Stepwise editing of a minibinder against a YHS domain-containing protein

Target, YHS domain-containing protein: MARIKSTGKKLTLMAALLGTSFSLMAADIDMSVDDNDLAIKGYDPVAYFTDQGAVQGNPQFSATYKNAIYHFASGENRDQFKADPQAFAPQYGGYCAFGVAMGKKFETDPQAWKIEDGKLYLNLDKTVQQRWLEDTQGFIQDANTNWTSIKTVAADKL

Starting binder, 66 residues: QKRARELTPEELKRLFKLFEGPPPDFPGFDPNNPESMSEETKKEFRKYIKEKFEKLMREFEEEEKQ

The predicted pose of the binder on its target:
């Protein structure tokens, strides 16, 4: 009877073989990730700083930070990230910067990016970003205040 | 299951209208000359945006209950 339970384990292994990729532990609650724990829709967080642009990463160059998975355009970028993830990871776990200023956790568009004072900020899209840019420092101040209380709260509770 | 709050296409349209709408009409707000706005006026601007956003979120929640 215990060996019949191994049939369920085979089904679990088949699900893993279908390319579902999960970290050993799920990404921390404060990280904006998809169902596979992938951050920034697979865009390279280092490339924003080095290339001044949104660059799609390659799954073969990957690293984890707070159990979220990041992809990179090169091994060099991955190695830079691993040496100092806080320098390159987007603020607010990669949630929409305007959203956090409003006390909400919205997804982001990797193309709606801004580096401000050496820190990466993402927004829901370029339209939301334009409103945020009207007082970038003020919205950052509000988001920094809110983040301390909301970072561990699920989005549907906010 | 996504971590972020999902908005419907209709809700996104309404949110974008808040962000694409005409500038606020209150004393000291001048979007054509943003350097002329005091820090007090900028705080009033962010409060105005927050109030409009919160009202919209409440409308979304009420519509979900109907």
């Amino acid at each position: 009877m215990a060996r019949i339970k191994s049939t369920g384990k085979k089904l679990t292994l088949m699900a893993a073989l279908l390319g579902t990729s999960f970290s050993l532990m799920a990404a921390d609650i404060d990280m904006s990730v998809d169902d596979n724990d992938l951050a920034i829709k697979g865009y390279d967080p280092v490339a924003y700083f080095t290339d001044q642009g949104a660059v799609q990463g390659n799954p073969q160059f990957s690293a984890t930070y707070k159990n979220a998975i990041y992809h990179f355009a090169s091994g060099e970028n991955r190695d830079q990230f691993k040496a100092d993830p806080q320098a390159f990871a987007p603020q607010y776990g990669g949630y929409c910067a305007f959203g956090v200023a409003m006390g909400k956790k919205f997804e982001t568009d990797p193309q709606a990016w801004k580096i401000e004072d050496g820190k990466l900020y993402l927004n829901l899209d370029k339209t939301v970003q334009q409103r945020w840019l009207e007082d970038t420092q003020g919205f950052i101040q509000d988001a920094n205040t809110n983040w301390t209380s909301i970072k561990t709260v699920a989005a549907d509770k906010l | 299951q996504k971590r972020a709050r999902e908005l419907t296409p209709e809700e996104l349209k309404r949110l974008f209208k808040l962000f694409e709408g005409p500038p606020p009409d209150f004393p000291g707000f001048d979007p054509n000359n943003p350097e002329s706005m005091s820090e007090e006026t900028k705080k009033e601007f962010r409060k105005y945006i927050k109030e409009k956003f919160e009202k919209l979120m409440r409308e979304f929640e009420e519509e979900e209950k109907q």

All structures and binding outcomes described here are computational predictions rather than measurements.

Step 1. In this model, Arg3→Met/Ala4→Asp/Phe19→Leu appears to bind worse than the starting design, which remains the baseline. Binder Arg3 hydrogen-bonds to the backbone of target Ala27, Asp28 and Met31, whereas Met3 only grazes target Asp156. Asp4 gives up the packing of Ala4 against target Tyr95, Phe106 and Glu107. Leu19 keeps the contacts of Phe19, so the two loop edits are the likelier cause.

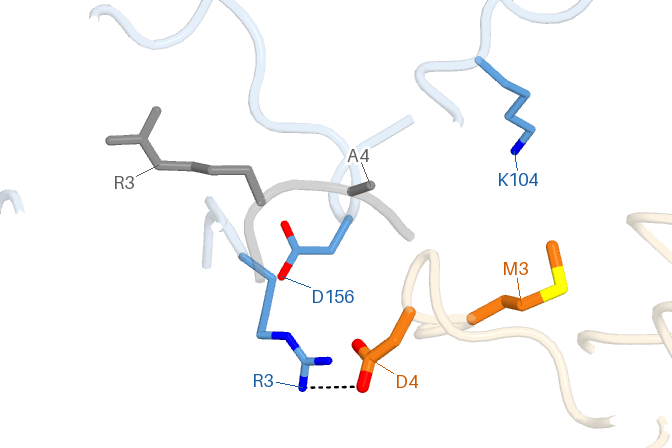
Arg3→Met/Ala4→Asp with target Arg3, Lys104 and Asp156, the old binder superposed on the new pose (old side chains gray, new orange, target residues blue). Dashes in these pictures mark polar contacts in a single prediction; a bond that most other predictions lack is treated as absent in the text.

Step 2. The Arg3→Lys/Phe19→Val/Arg46→Pro form is predicted to perform far worse than the baseline and is discarded. No reliable pose emerges. In the baseline, Arg46 in the binder's second helix forms salt bridges with target Asp135 and Asp142. Proline removes that charge and tends to disrupt helices, a plausible cause, although the other edits may contribute.

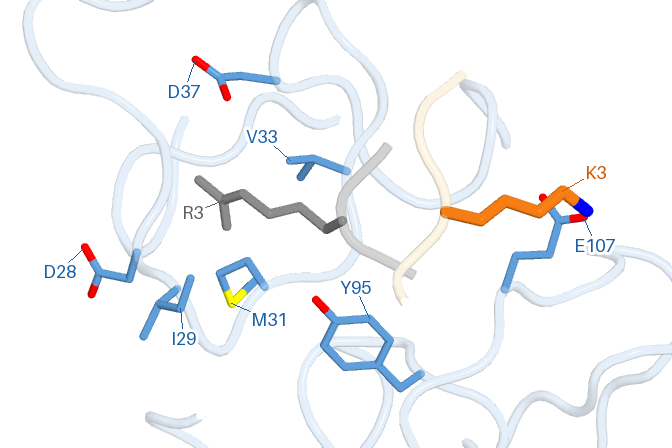
Arg3→Lys superposed on the baseline pose, with target Asp28, Ile29, Met31, Val33 and Tyr95.

Step 3. Arg46→Glu/Lys50→Met, compared with the baseline, is predicted to reduce affinity sharply and is not kept. The binder cannot be placed with confidence. Glu46 would face target Asp135 and Asp142, presumably turning attraction into repulsion, while Met50 removes a second positive charge beside target Met102.

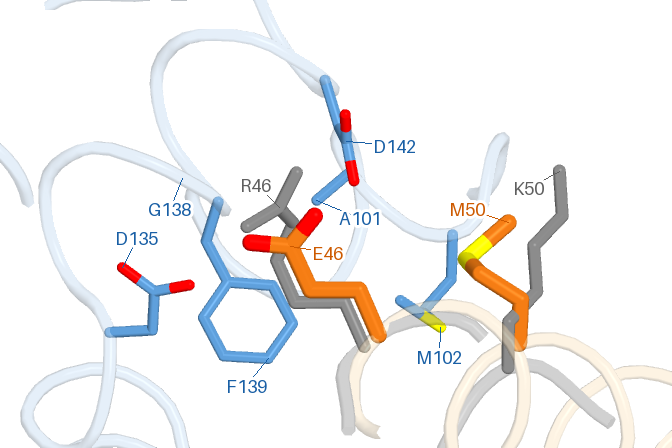
Arg46→Glu/Lys50→Met superposed on the baseline pose, with target Met102, Asp135, Phe139 and Asp142.

Step 4. Per the model, Leu12→Tyr/Arg46→Gln probably impairs recognition severely, and the baseline stands. Again there is no dependable pose. Binder Leu12 has only a glancing contact with target Leu124 to lose, so suspicion falls on Gln46, which can form hydrogen bonds but not salt bridges with the target aspartates.

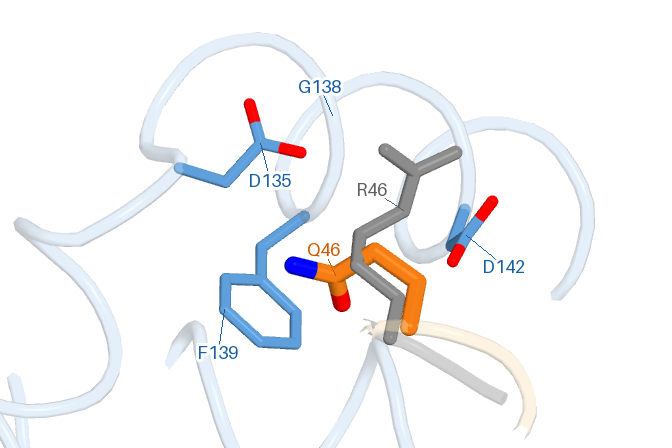
Arg46→Gln superposed on the baseline pose, with target Asp135, Gly138, Phe139 and Asp142.

Step 5. In this model, Leu15→Arg/Phe53→Arg appears to leave the binder far worse at binding and is dropped. Its placement is unresolved. In the baseline, Phe53 of the second helix rests against target Phe98, Met102, Lys104 and Phe106, and Leu15 brushes target Leu124. Arginine is costly to bury and probably suits this largely nonpolar surface poorly, especially beside a lysine.

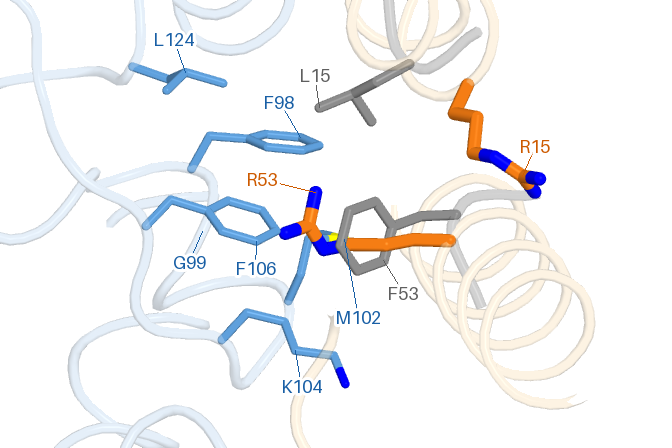
Leu15→Arg/Phe53→Arg superposed on the baseline pose, with target Phe98, Met102, Lys104, Phe106 and Leu124.

Step 6. The Lys2→Val/Ala4→Leu/Phe19→His form is computed to perform worse than the baseline and is set aside. The pose shifts, and the faint contact at binder position 2 moves from target Asp35 to Asp156. Leu4 only skims target Phe106, suggesting that it fits less readily than alanine. His19 retains target Arg131 but loses Phe98, perhaps because its ring is more polar.

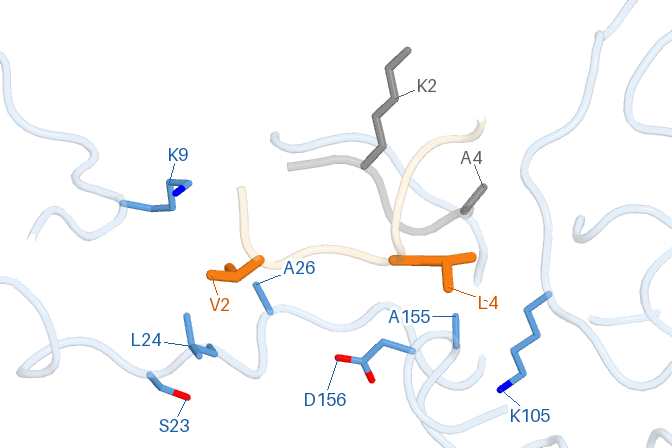
Lys2→Val/Ala4→Leu with target Ala26, Lys105, Ala155 and Asp156, the old binder superposed on the new pose.

Step 7. Ile49→Met/Lys50→Glu is predicted to reduce affinity greatly, so the baseline is unchanged. The binder shifts, and Met49 meets target Phe139 in place of the Phe98 and Arg131 contacted by isoleucine. Glu50 still lies against target Met102, but it brings negative charge to the helix face that approaches target Asp142. Either the altered packing or the charge reversal could be responsible.

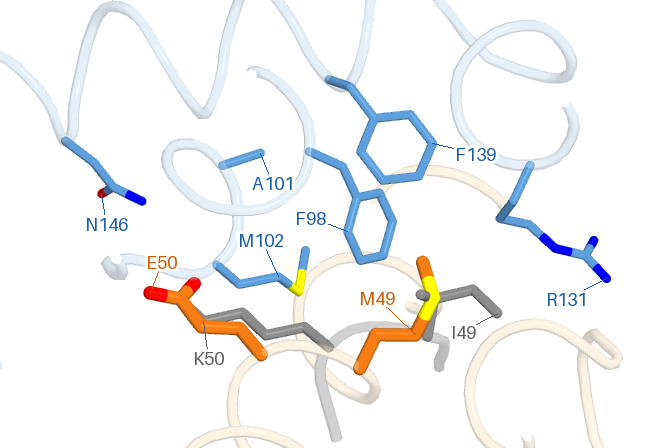
Ile49→Met/Lys50→Glu with target Phe98, Met102, Arg131 and Phe139.

Step 8. Per the model, Arg3→Lys/Phe16→Arg probably leaves recognition about the same and is not adopted. Lys3 loses the arginine's hydrogen bonds to the target loop around Asp28, but its backbone bonds to target Tyr95. Arg16 gives up target Val128, keeps Thr127 and forms a salt bridge with Asp125. Gains and losses may offset each other.

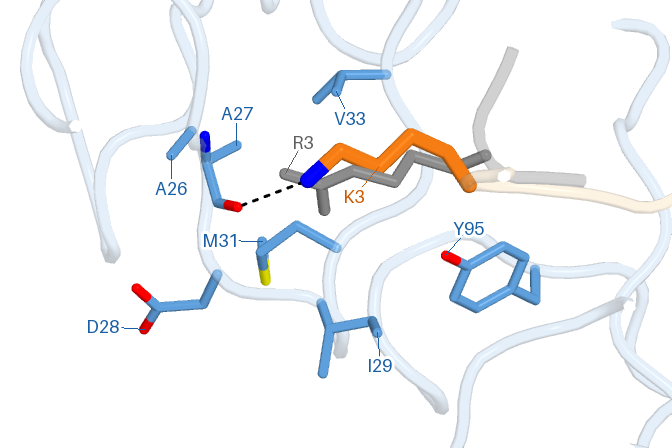
Arg3→Lys with target Ala27, Asp28, Ile29, Met31, Val33 and Tyr95.

Step 9. In this model, Phe19→Arg/Arg46→Ala/Phe53→Asp appears to weaken binding greatly and is rejected. No trustworthy complex is obtained. Judging from the baseline, Arg19 would meet like-charged target Arg131, Ala46 would forfeit the salt bridges, and Asp53 would put a carboxylate against target Phe98 and Phe106. Each is a plausible liability, and their effects cannot be separated.

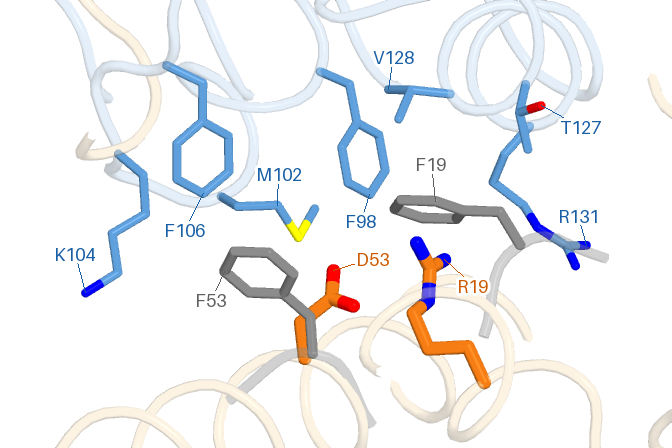
Phe19→Arg/Phe53→Asp superposed on the baseline pose, with target Phe98, Met102, Phe106 and Arg131.

Step 10. The Arg46→His/Lys50→Leu form is predicted to perform worse than the baseline and is not retained. His46 hydrogen-bonds to target Asp135 and Asp142 and stays against Gly138 and Phe139, while Leu50 preserves contact with target Met102. Hydrogen bonds from a mostly neutral histidine seem only a partial substitute for salt bridges, though losing the charge of Lys50 may also matter.

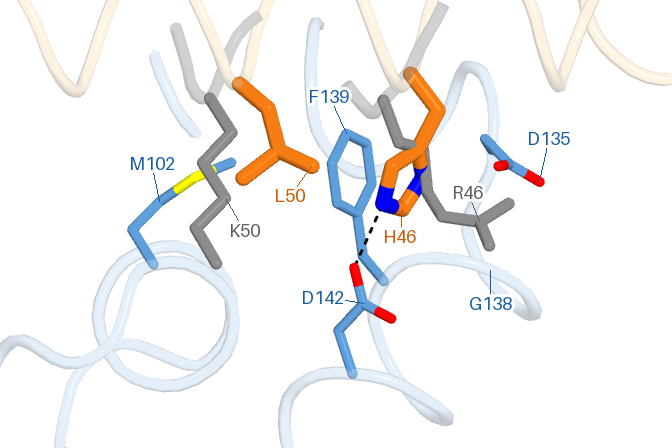
Arg46→His/Lys50→Leu with target Met102, Asp135, Gly138, Phe139 and Asp142.

Step 11. Phe16→Ala/Arg46→His is expected to reduce affinity relative to the baseline and is discarded. His46 again replaces salt bridges with hydrogen bonds, and Ala16 loses the packing of Phe16 on target Asp125, Thr127 and Val128. A new salt bridge from binder Lys50 to target Asp142 apparently does not compensate.

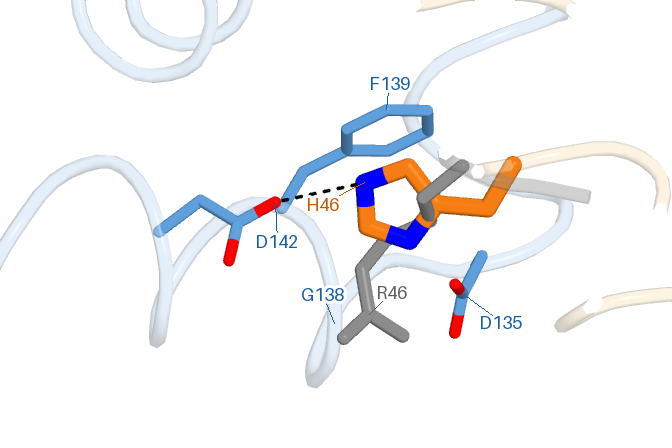
Arg46→His with target Asp135, Gly138, Phe139 and Asp142.

Step 12. Per the model, Gln1→His/Leu12→Tyr probably leaves recognition intact without improving it, and the baseline stays. His1 loses a backbone hydrogen bond to target Asp35, while Tyr12 settles against target Leu124 and hydrogen-bonds to Asp125. That Tyr12 is tolerated here supports Arg46→Gln as the main liability in step 4.

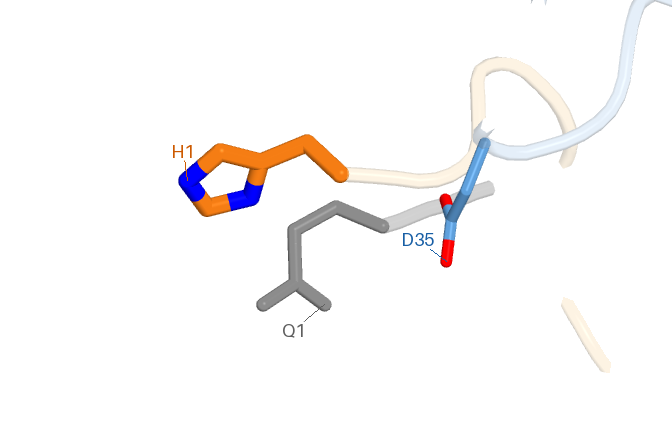
Gln1→His with target Asp35.

Step 13. In this model, Phe45→Leu/Phe53→His appears to leave the binder much worse at binding and is dropped. The pose is too uncertain to interpret. Leu45 shrinks a side chain that meets target Glu134 and Phe139 in the baseline, and His53 offers a smaller, more polar ring to the patch around target Met102. Poorer nonpolar packing is a likely explanation.

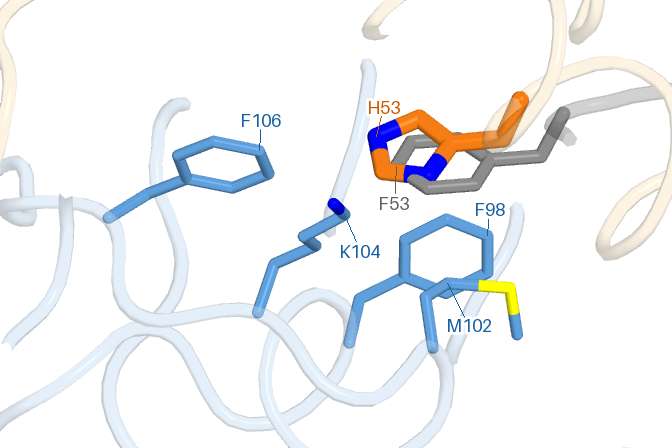
Phe53→His with target Phe98, Met102, Lys104 and Phe106.

Step 14. The Phe16→Asn/Phe29→Tyr form is predicted to perform better than the baseline, and both edits are carried forward. Asn16, in the first helix, hydrogen-bonds to target Asp125 while keeping contact with Thr127. Binder loop residue Phe29 has no consistent target contact, but Tyr29, with its added hydroxyl, bonds to target Glu134. Both edits pair polar groups with target carboxylates, and either may account for the gain.

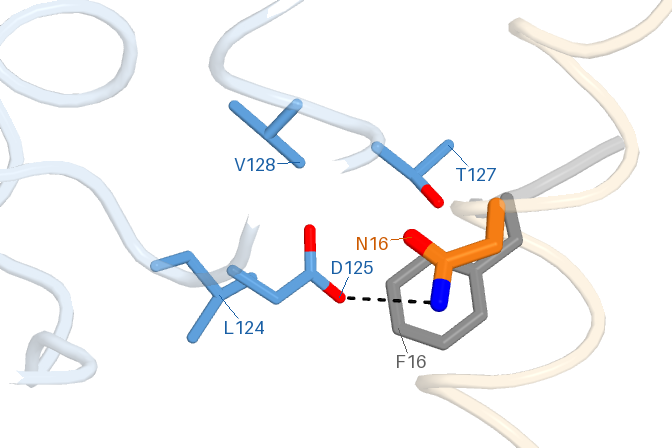
Phe16→Asn with target Leu124, Asp125, Thr127 and Val128.

Step 15. Arg5→Tyr/Leu7→Phe/Phe19→Val, compared with the new baseline, is predicted to enhance affinity and becomes the baseline in turn. Tyr5 keeps the backbone pairing with target Lys105 and the contact with Phe106, while removing a positive charge near target Lys104, which may relieve repulsion. Phe7 spans target Phe106 and Leu124, where leucine reaches only the former. Val19 retains target Phe98, Val128 and Arg131 and adds Thr127. No edit can be credited alone, but the tolerance of Val19 here and Lys3 in step 8 points to Pro46 as the problem in step 2.

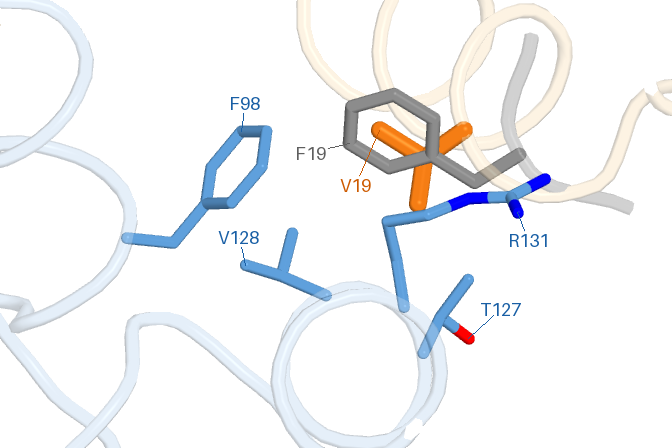
Phe19→Val with target Phe98, Thr127, Val128 and Arg131.

Step 16. Per the model, Lys50→Gln/Phe53→His probably impairs recognition severely and is not kept. Gln50 only grazes target Met102 and Asp142, and His53 holds target Met102 but loses Lys104 and Phe106. Together with step 13, this suggests that histidine cannot supply the packing of Phe53, although neither step isolates that edit.

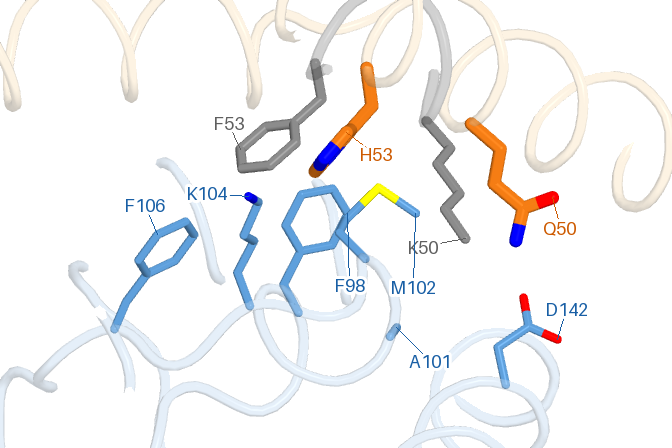
Lys50→Gln/Phe53→His with target Phe98, Met102, Lys104, Phe106 and Asp142.

The best design is that of step 15, carrying Arg5→Tyr/Leu7→Phe/Phe16→Asn/Phe19→Val/Phe29→Tyr. It is predicted to bind far better than the starting design, with a confidently modelled interface.

Final binder: QKRAYEFTPEELKRLNKLVEGPPPDFPGYDPNNPESMSEETKKEFRKYIKEKFEKLMREFEEEEKQ

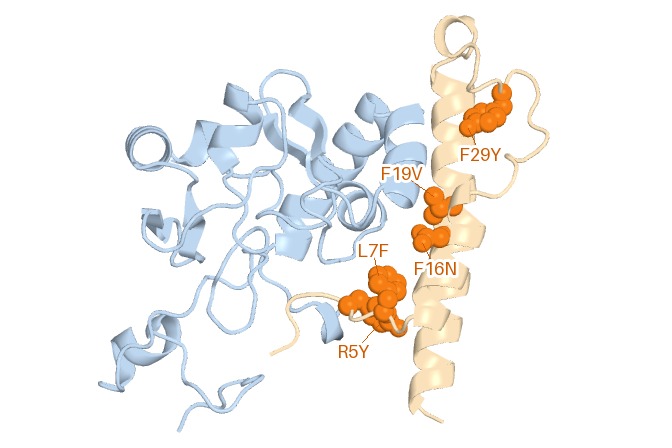
The final complex, with the target pale blue, the binder pale orange and side chains that differ from the start as orange spheres.

Because edits are always combined, preferences at single positions remain inferences. The predictions favor a second helix with arginine at 46 to bridge target Asp135 and Asp142, and phenylalanine at 53 against target Met102, Lys104 and Phe106. Between them, binder Ile49 and Lys50 cover target Phe98 and Met102. Every variant altering any of these four positions fares worse.

In the binder's N-terminal loop, the predictions favor Arg3 bonding to the target backbone (lysine may serve), a small residue at 4, and aromatic rings at 5 and 7 around target Phe106. The first helix suits a hydrogen-bond donor at 16 facing target Asp125 and a nonpolar residue at 19, where valine suffices. Binder Tyr29 adds a polar contact, made with target Arg131 in the final model. The changes to avoid are proline, acidic or neutral replacements at 46, polar or charged residues at 53, negative charge at 50, and bulk or negative charge at 4.